Researcher: The target is a DUF2969 family protein from Enterococcus, possibly a single domain, and its site spans strands and helices. The binder is a nanobody, and numbering is sequential along each chain.

Target: MAKKNKDIQVQIQDAQKQVNGKTIEVIQLVIGKKIIGELIPDGKNFQIFVDGNSLGAAKSLDDGIEAVIRNWNLHD

Starting nanobody: EVQLLESGGGEVQPGGSLRLSCAASGFTLSSSMMSWYRQAPGKQREWVSTIFGDSYTDYAESVKGRFTISRDNAKNTLYLQMSSLRAEDTAVYYCAKPASLTISGGHWHRSEEYWGQGTLVTVKP

Predicted complex (target, then binder):
């Protein structure tokens, strides 16, 4: 079966992180065993992290997901 | 291991109110993005509302101002408060936890979800 016809599954993983003594909720996007990006809610926005580096903020969850997947596509 | 159990459905008159509950087990509900969906007979499943984190909530246009999503972290339970109910709100309601999305042809979409058996809401004519 041709590789380009195969869908790639991204797991949505819940996580918590401690930042300055505060527990925050994080959404992790995972392919295989690699976290390809993280989204952290911040008011009505989401902060975007890849490999510990900020990619800025997204105005919505879907925009945050798009940014993570675009980054993965460009740097795979 | 992830389980979702909806309850609180029933028959109600137009203009009435119901509160649906979704008991979660196998994960910490407050750490997860949670949604309500509904499906009327013969129709496709329709997104209703989503909650995540401390302040993110969103609603389908058809229910804004009438439905409120909330949760009780101590009970690991999600709620949908429905008011000003109309005949078109008649459906089986499901709570859902996203599990995956799929990248296909350079695009992505949500693909796999955990959801329960549903609870029927009937708004009398």
């Amino acid at each position: 079966m041709a590789k380009k016809n195969k869908d790639i599954q991204v797991q949505i993983q819940d996580a918590q992180k401690q930042v300055n003594g505060k527990t925050i909720e994080v959404i992790q996007l995972v392919i295989g065993k690699k976290i390809i990006g993280e989204l952290i809610p911040d008011g009505k926005n989401f902060q975007i992290f890849v490999d510990g580096n900020s990619l800025g903020a997204a105005k919505s969850l879907d925009d945050g997901i798009e940014a993570v997947i675009r980054n993965w596509n460009l740097h795979d | 291991e992830v389980q979702l159990l909806e309850s609180g459905g029933g028959e109600v008159q137009p203009g009435g109110s119901l509160r649906l509950s979704c008991a979660a087990s196998g994960f910490t509900l407050s750490s997860s993005m949670m949604s309500w969906y509904r499906q009327a007979p013969g129709k496709q499943r329709e997104w209703v509302s989503t909650i995540f984190g401390d302040s993110y909530t969103d609603y389908a246009e058809s229910v804004k101002g009438r439905f409120t999503i909330s949760r009780d972290n101590a009970k690991n339970t999600l709620y949908l408060q429905m008011s000003s109910l109309r005949a078109e709100d008649t459906a089986v309601y499901y709570c859902a936890k996203p599990a995956s999305l799929t990248i296909s042809g350079g695009h992505w979409h949500r693909s796999e979800e955990y959801w329960g058996q549903g609870t029927l809401v009937t708004v009398k004519p």

Modeller: The structures and every effect on binding come from calculation rather than measurement. The nanobody's CDR3 pairs its backbone with target I8, V10 and I12, while CDR2 lies against target I27 and F46.

Researcher: What happens with nanobody substitutions M to L at position 33, F to R at 52, A to S at 99 and H to G at 107?

Modeller: Predicted affinity falls. M33 touched target L61, and F52 covered target E25, I27, P41 and F46. Arginine may suit that largely nonpolar patch poorly, but the mutant has no reliable pose, and no substitution is isolated.

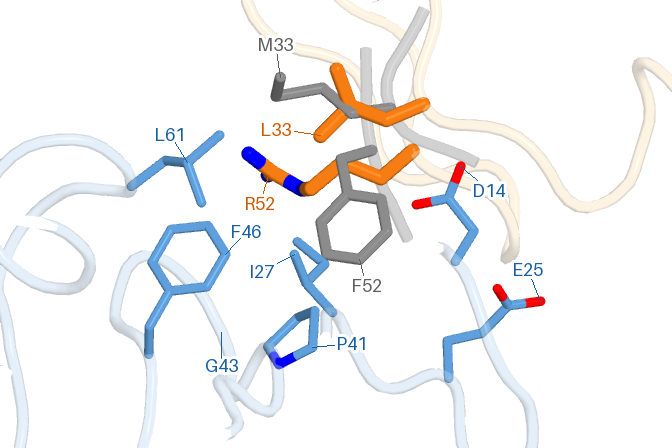
F to R at 52 and M to L at 33 (old gray, new orange) near target I27, F46 and L61 (blue). Dashes in these pictures mark polar contacts in a single prediction; only those that persist from model to model count as bonds in the text.

Researcher: And S to W at position 104?

Modeller: It is strongly disfavored by the calculation. Serine hydrogen-bonded to target D7. Tryptophan probably cannot replace that small hydroxyl, though its placement is uncertain.

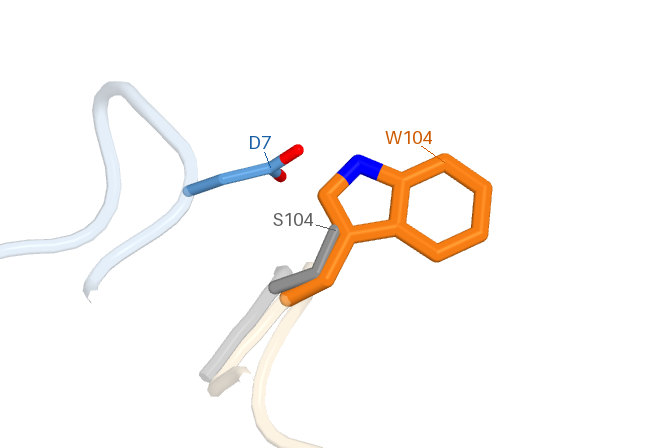
S to W at 104 beside target D7.

Researcher: L to T at position 101, with R to Y at 110?

Modeller: The pair is expected to hurt badly. L101 rested on target V10 and I65, and R110 formed a salt bridge with target D62. No dependable pose emerges, but losing either hydrophobic surface or charge could matter.

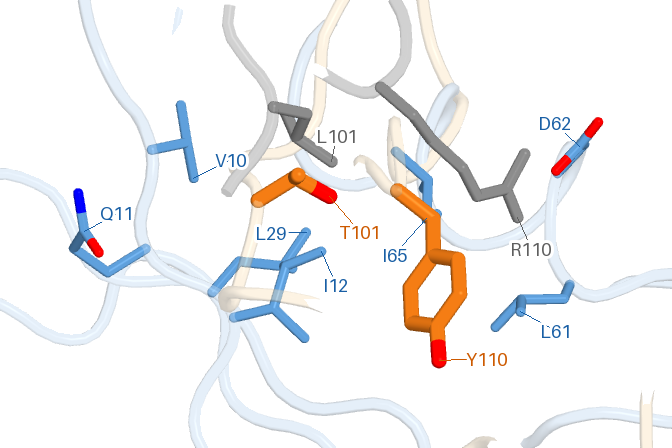
L to T at 101 and R to Y at 110, overlaid on the earlier pose, near target V10, D62 and I65.

Researcher: S to Y at position 31, S to N at 55, T to R at 102 and W to S at 108?

Modeller: Predicted affinity drops steeply. W108 covered target D62, I65 and I69 and hydrogen-bonded to E66, a span serine cannot match. With combined substitutions and an unsettled pose, that is only one candidate cause.

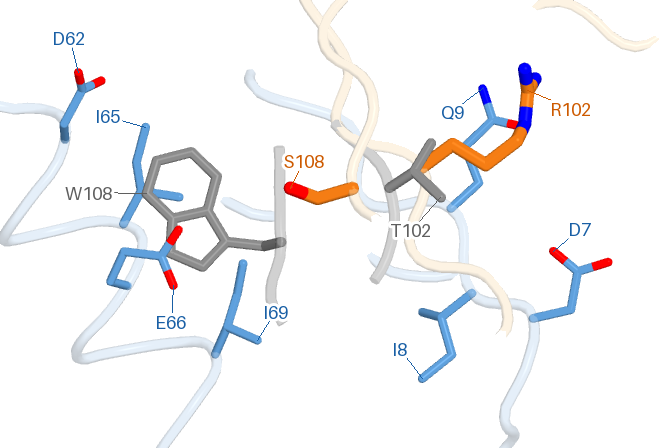
T to R at 102 and W to S at 108 near target D7, Q9, I65 and E66.

Researcher: I to W at position 103?

Modeller: That is predicted to be highly deleterious. Isoleucine nestled against target V10, I69 and W72. An indole may be too large there, although the new geometry is unresolved.

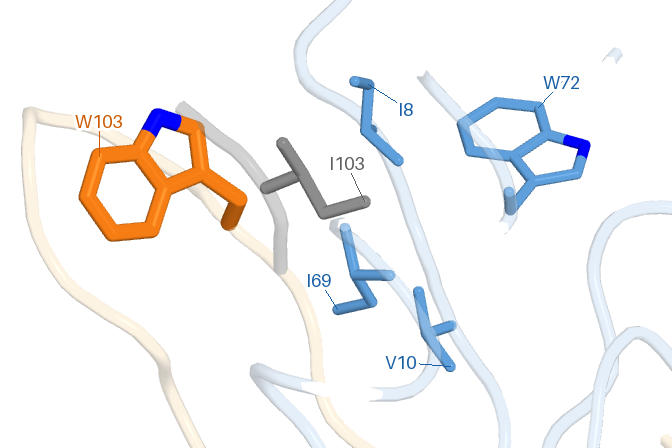
I to W at 103 among target V10, I69 and W72.

Researcher: F to I at position 52, Y to D at 56, I to L at 103 and E to N at 112?

Modeller: The calculation heavily disfavors this mutant. It removes both rings that met target F46 and reshapes the side chain facing target V10. Without a trustworthy pose, any of these could be responsible.

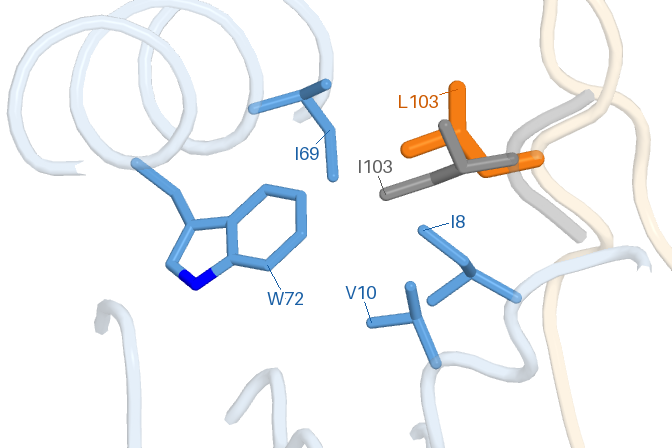
I to L at 103 near target V10, I69 and W72.

Researcher: S to T at position 31, P to L at 98, A to L at 99 and L to I at 101?

Modeller: Predicted affinity rises, and this becomes the current lead. L98 presses on target I12, which proline only grazed. I101 keeps target V10 and trades I65 for I12 and I69, with backbone pairing intact. Better hydrophobic packing plausibly outweighs the lost hydrogen bonds to target Q16 from position 31 and Q9 from 102, though the credit belongs to the set.

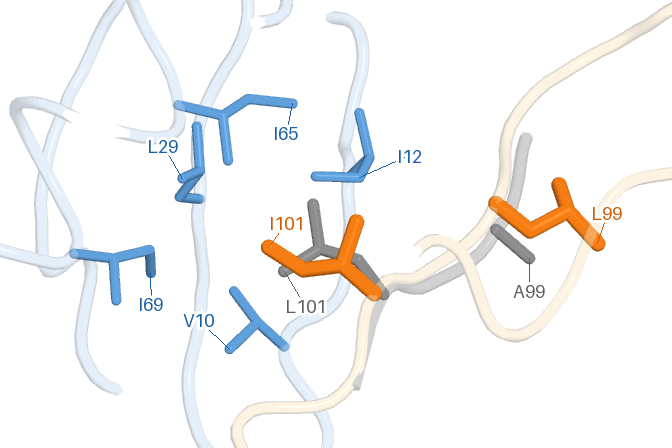
L to I at 101 and A to L at 99 near target V10, I12 and I69.

Researcher: On that lead, I to F at position 103?

Modeller: It is predicted to destabilize the complex greatly. The backbone bond to target I8 survives, but the ring gives up target V10 and W72 for I8 and E66. As with tryptophan, an aromatic shape seems to fit poorly.

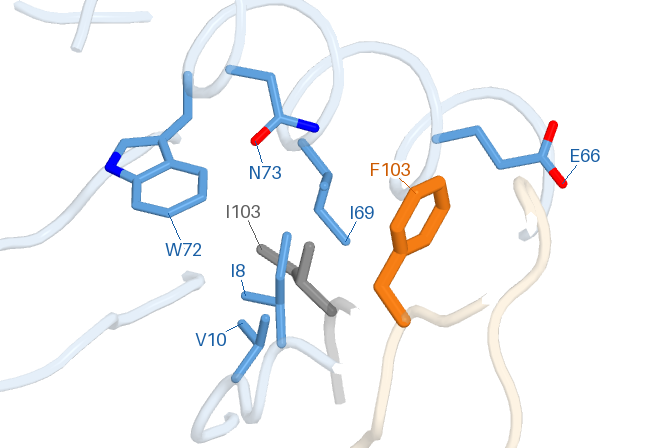
I to F at 103 near target I8, E66 and I69.

Researcher: Y to L at position 56?

Modeller: Predicted affinity falls sharply. Tyrosine lay against target P41, K44 and F46, whereas leucine merely brushes K59 and S60. Binder F52 also loses target E25 and V26, suggesting that the tyrosine helps seat CDR2.

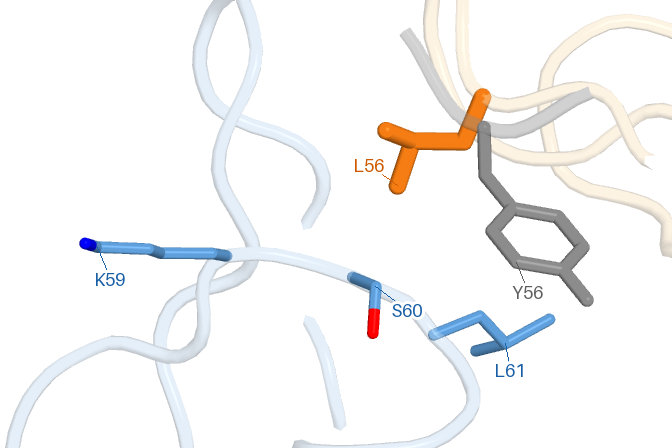
Y to L at 56 near target K59 and S60, with the old binder overlaid on the new pose.

Researcher: M to L at position 33 alone?

Modeller: It is predicted to be beneficial and joins the current lead. Both residues touch target I27 and L61 and bond through their backbone to target D14, so the contacts leave the gain unexplained. Its earlier companions evidently could have masked a useful substitution.

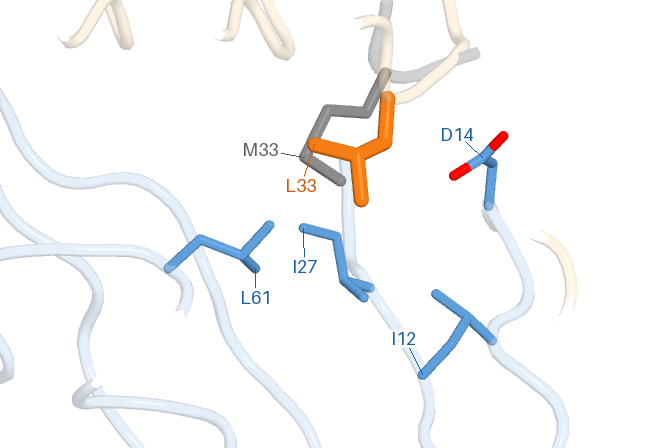
M to L at 33 near target D14, I27 and L61.

Researcher: F to Y at position 52, with S to G at 100?

Modeller: Together they are expected to hurt. Tyrosine gains a hydrogen bond to the backbone of target V26 but loses F46, while glycine gives up serine's bond to target Q9.

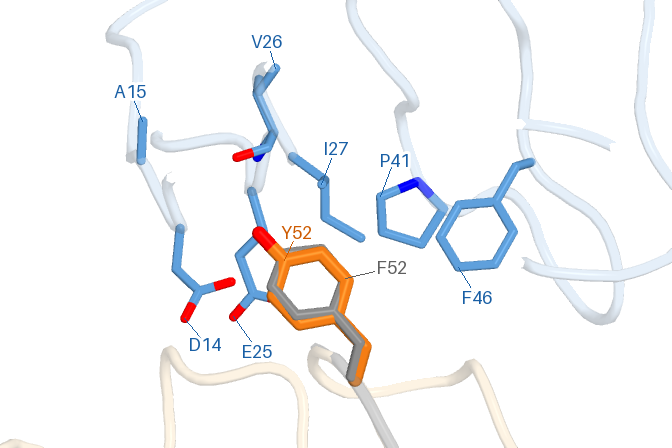
F to Y at 52 near target V26, I27 and F46.

Researcher: L to Y at position 33?

Modeller: The calculation disfavors it. Tyrosine retains leucine's contacts and adds target F46, so no lost contact explains this. The space may prefer a smaller aliphatic residue.

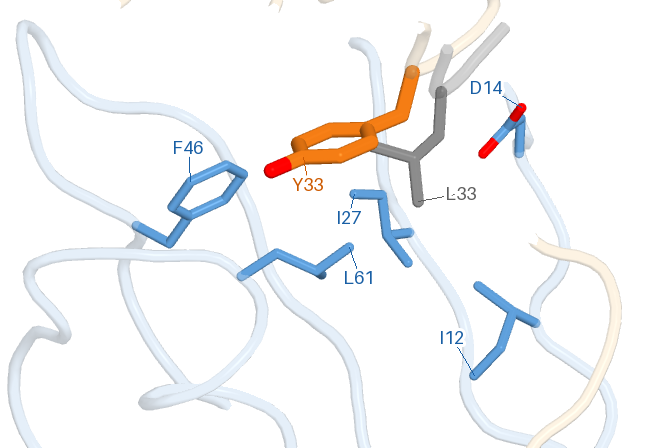
L to Y at 33 near target I27, F46 and L61.

Researcher: D to E at position 54, with H to R at 109?

Modeller: This is predicted to be neutral and is not kept. E54 eases a close approach of like charges at target E25, and R109 forms a new salt bridge with target D7. Perhaps water screens these charges.

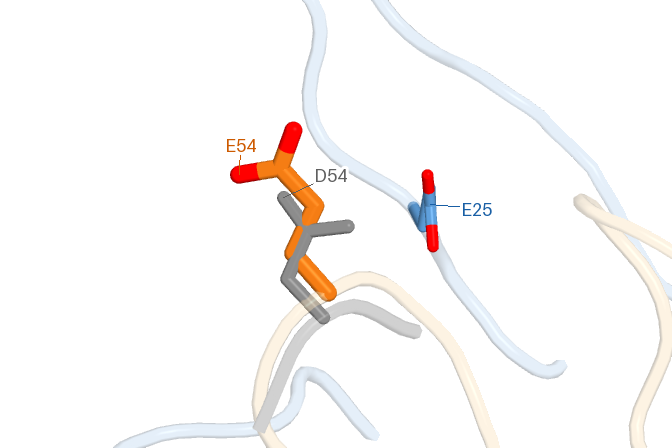
D to E at 54 beside target E25.

Researcher: L to V at position 29, with S to G at 100?

Modeller: Predicted affinity is about unchanged, so the current lead stays. Position 29 makes no lasting target contact, and glycine again loses the bond to target Q9. That bond looks dispensable, which points tentatively to Y52 as the earlier liability.

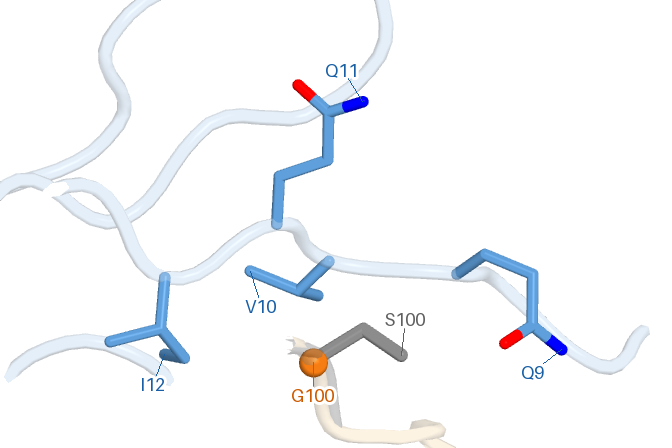
S to G at 100 beside target Q9, V10, Q11 and I12.

Researcher: W to P at position 108?

Modeller: It is predicted to be severely deleterious. Proline touches target E66 and I69 but loses D62, I65 and the hydrogen bond to E66. As the serine mutant hinted, this helix seems to need the broad indole.

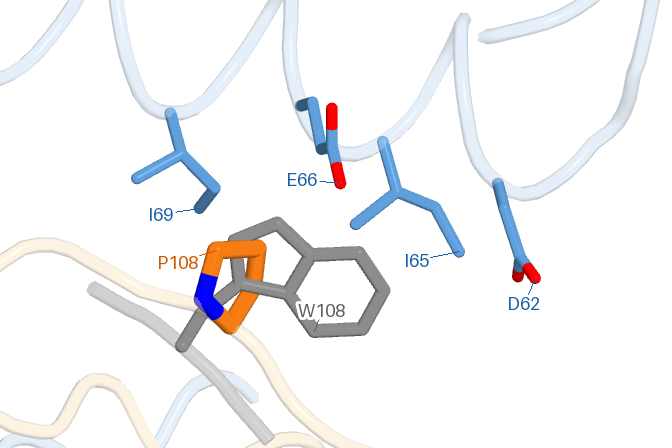
W to P at 108 against target D62, I65, E66 and I69.

Researcher: L to V at position 29, with E to V at 113?

Modeller: The pair is expected to help and enters the current lead. Neither position steadily touches the target before or after, so contacts offer no explanation. V29 also appeared in a neutral mutant, which hints at V113 without isolating it.

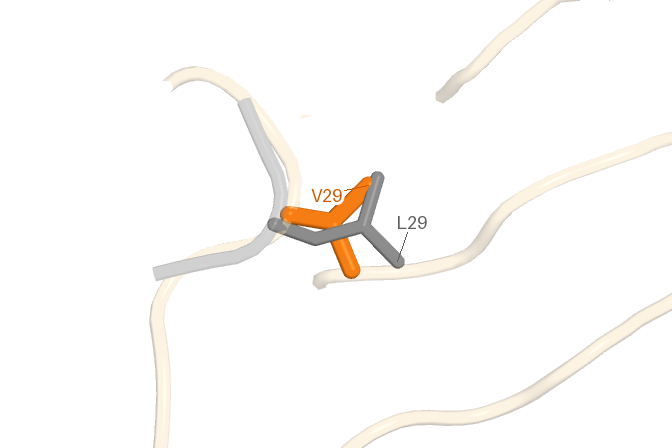
L to V at 29, with no target residue near enough to draw.

Researcher: L to F at position 98?

Modeller: Predicted affinity plunges. Both side chains meet target I12, but binder F52 now loses target F46, and binder S55 loses its bond to the backbone of target G43. The larger ring may nudge CDR2 out of place.

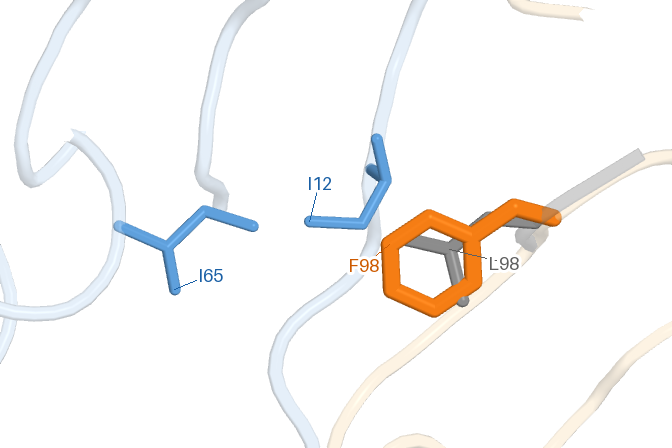
L to F at 98 near target I12 and I65.

Researcher: Which design is best overall?

Modeller: The current lead, carrying V29, T31, L33, L98, L99, I101 and V113. Its predicted affinity is far above the start's, and its interface is modelled with confidence.

Final nanobody: EVQLLESGGGEVQPGGSLRLSCAASGFTVSTSLMSWYRQAPGKQREWVSTIFGDSYTDYAESVKGRFTISRDNAKNTLYLQMSSLRAEDTAVYYCAKLLSITISGGHWHRSEVYWGQGTLVTVKP

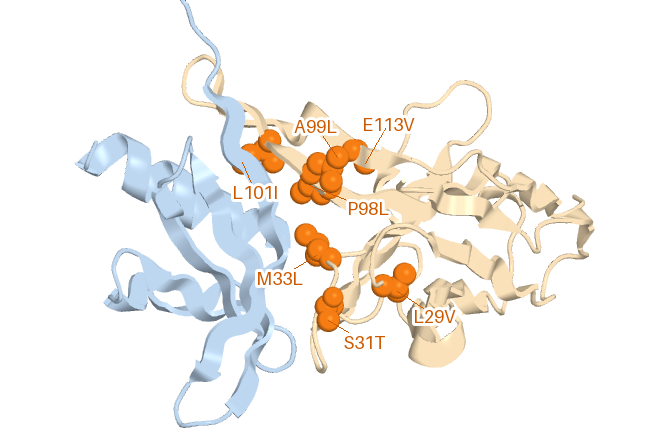
The final complex, with the target pale blue, the binder pale orange and substituted side chains as orange spheres.

Researcher: What does this target want from a binder?

Modeller: The predictions favor a CDR3 that pairs its backbone with target I8, V10 and I12 and sets aliphatic side chains, L98, I101 and I103, against that strand and the neighboring helix. They favor tryptophan at 108 across the helix, F52 and Y56 around target F46, and leucine at 33 against target I27 and L61. Small, polar S104 suits target D7, while R110 opposite target D62 is supported less directly.

They disfavor aromatic residues at binder positions 33, 98, 103 and 104, and removal of the rings at 56 or 108. An extra hydrogen bond or salt bridge does not guarantee a predicted gain, and close hydrophobic fit appears to matter more.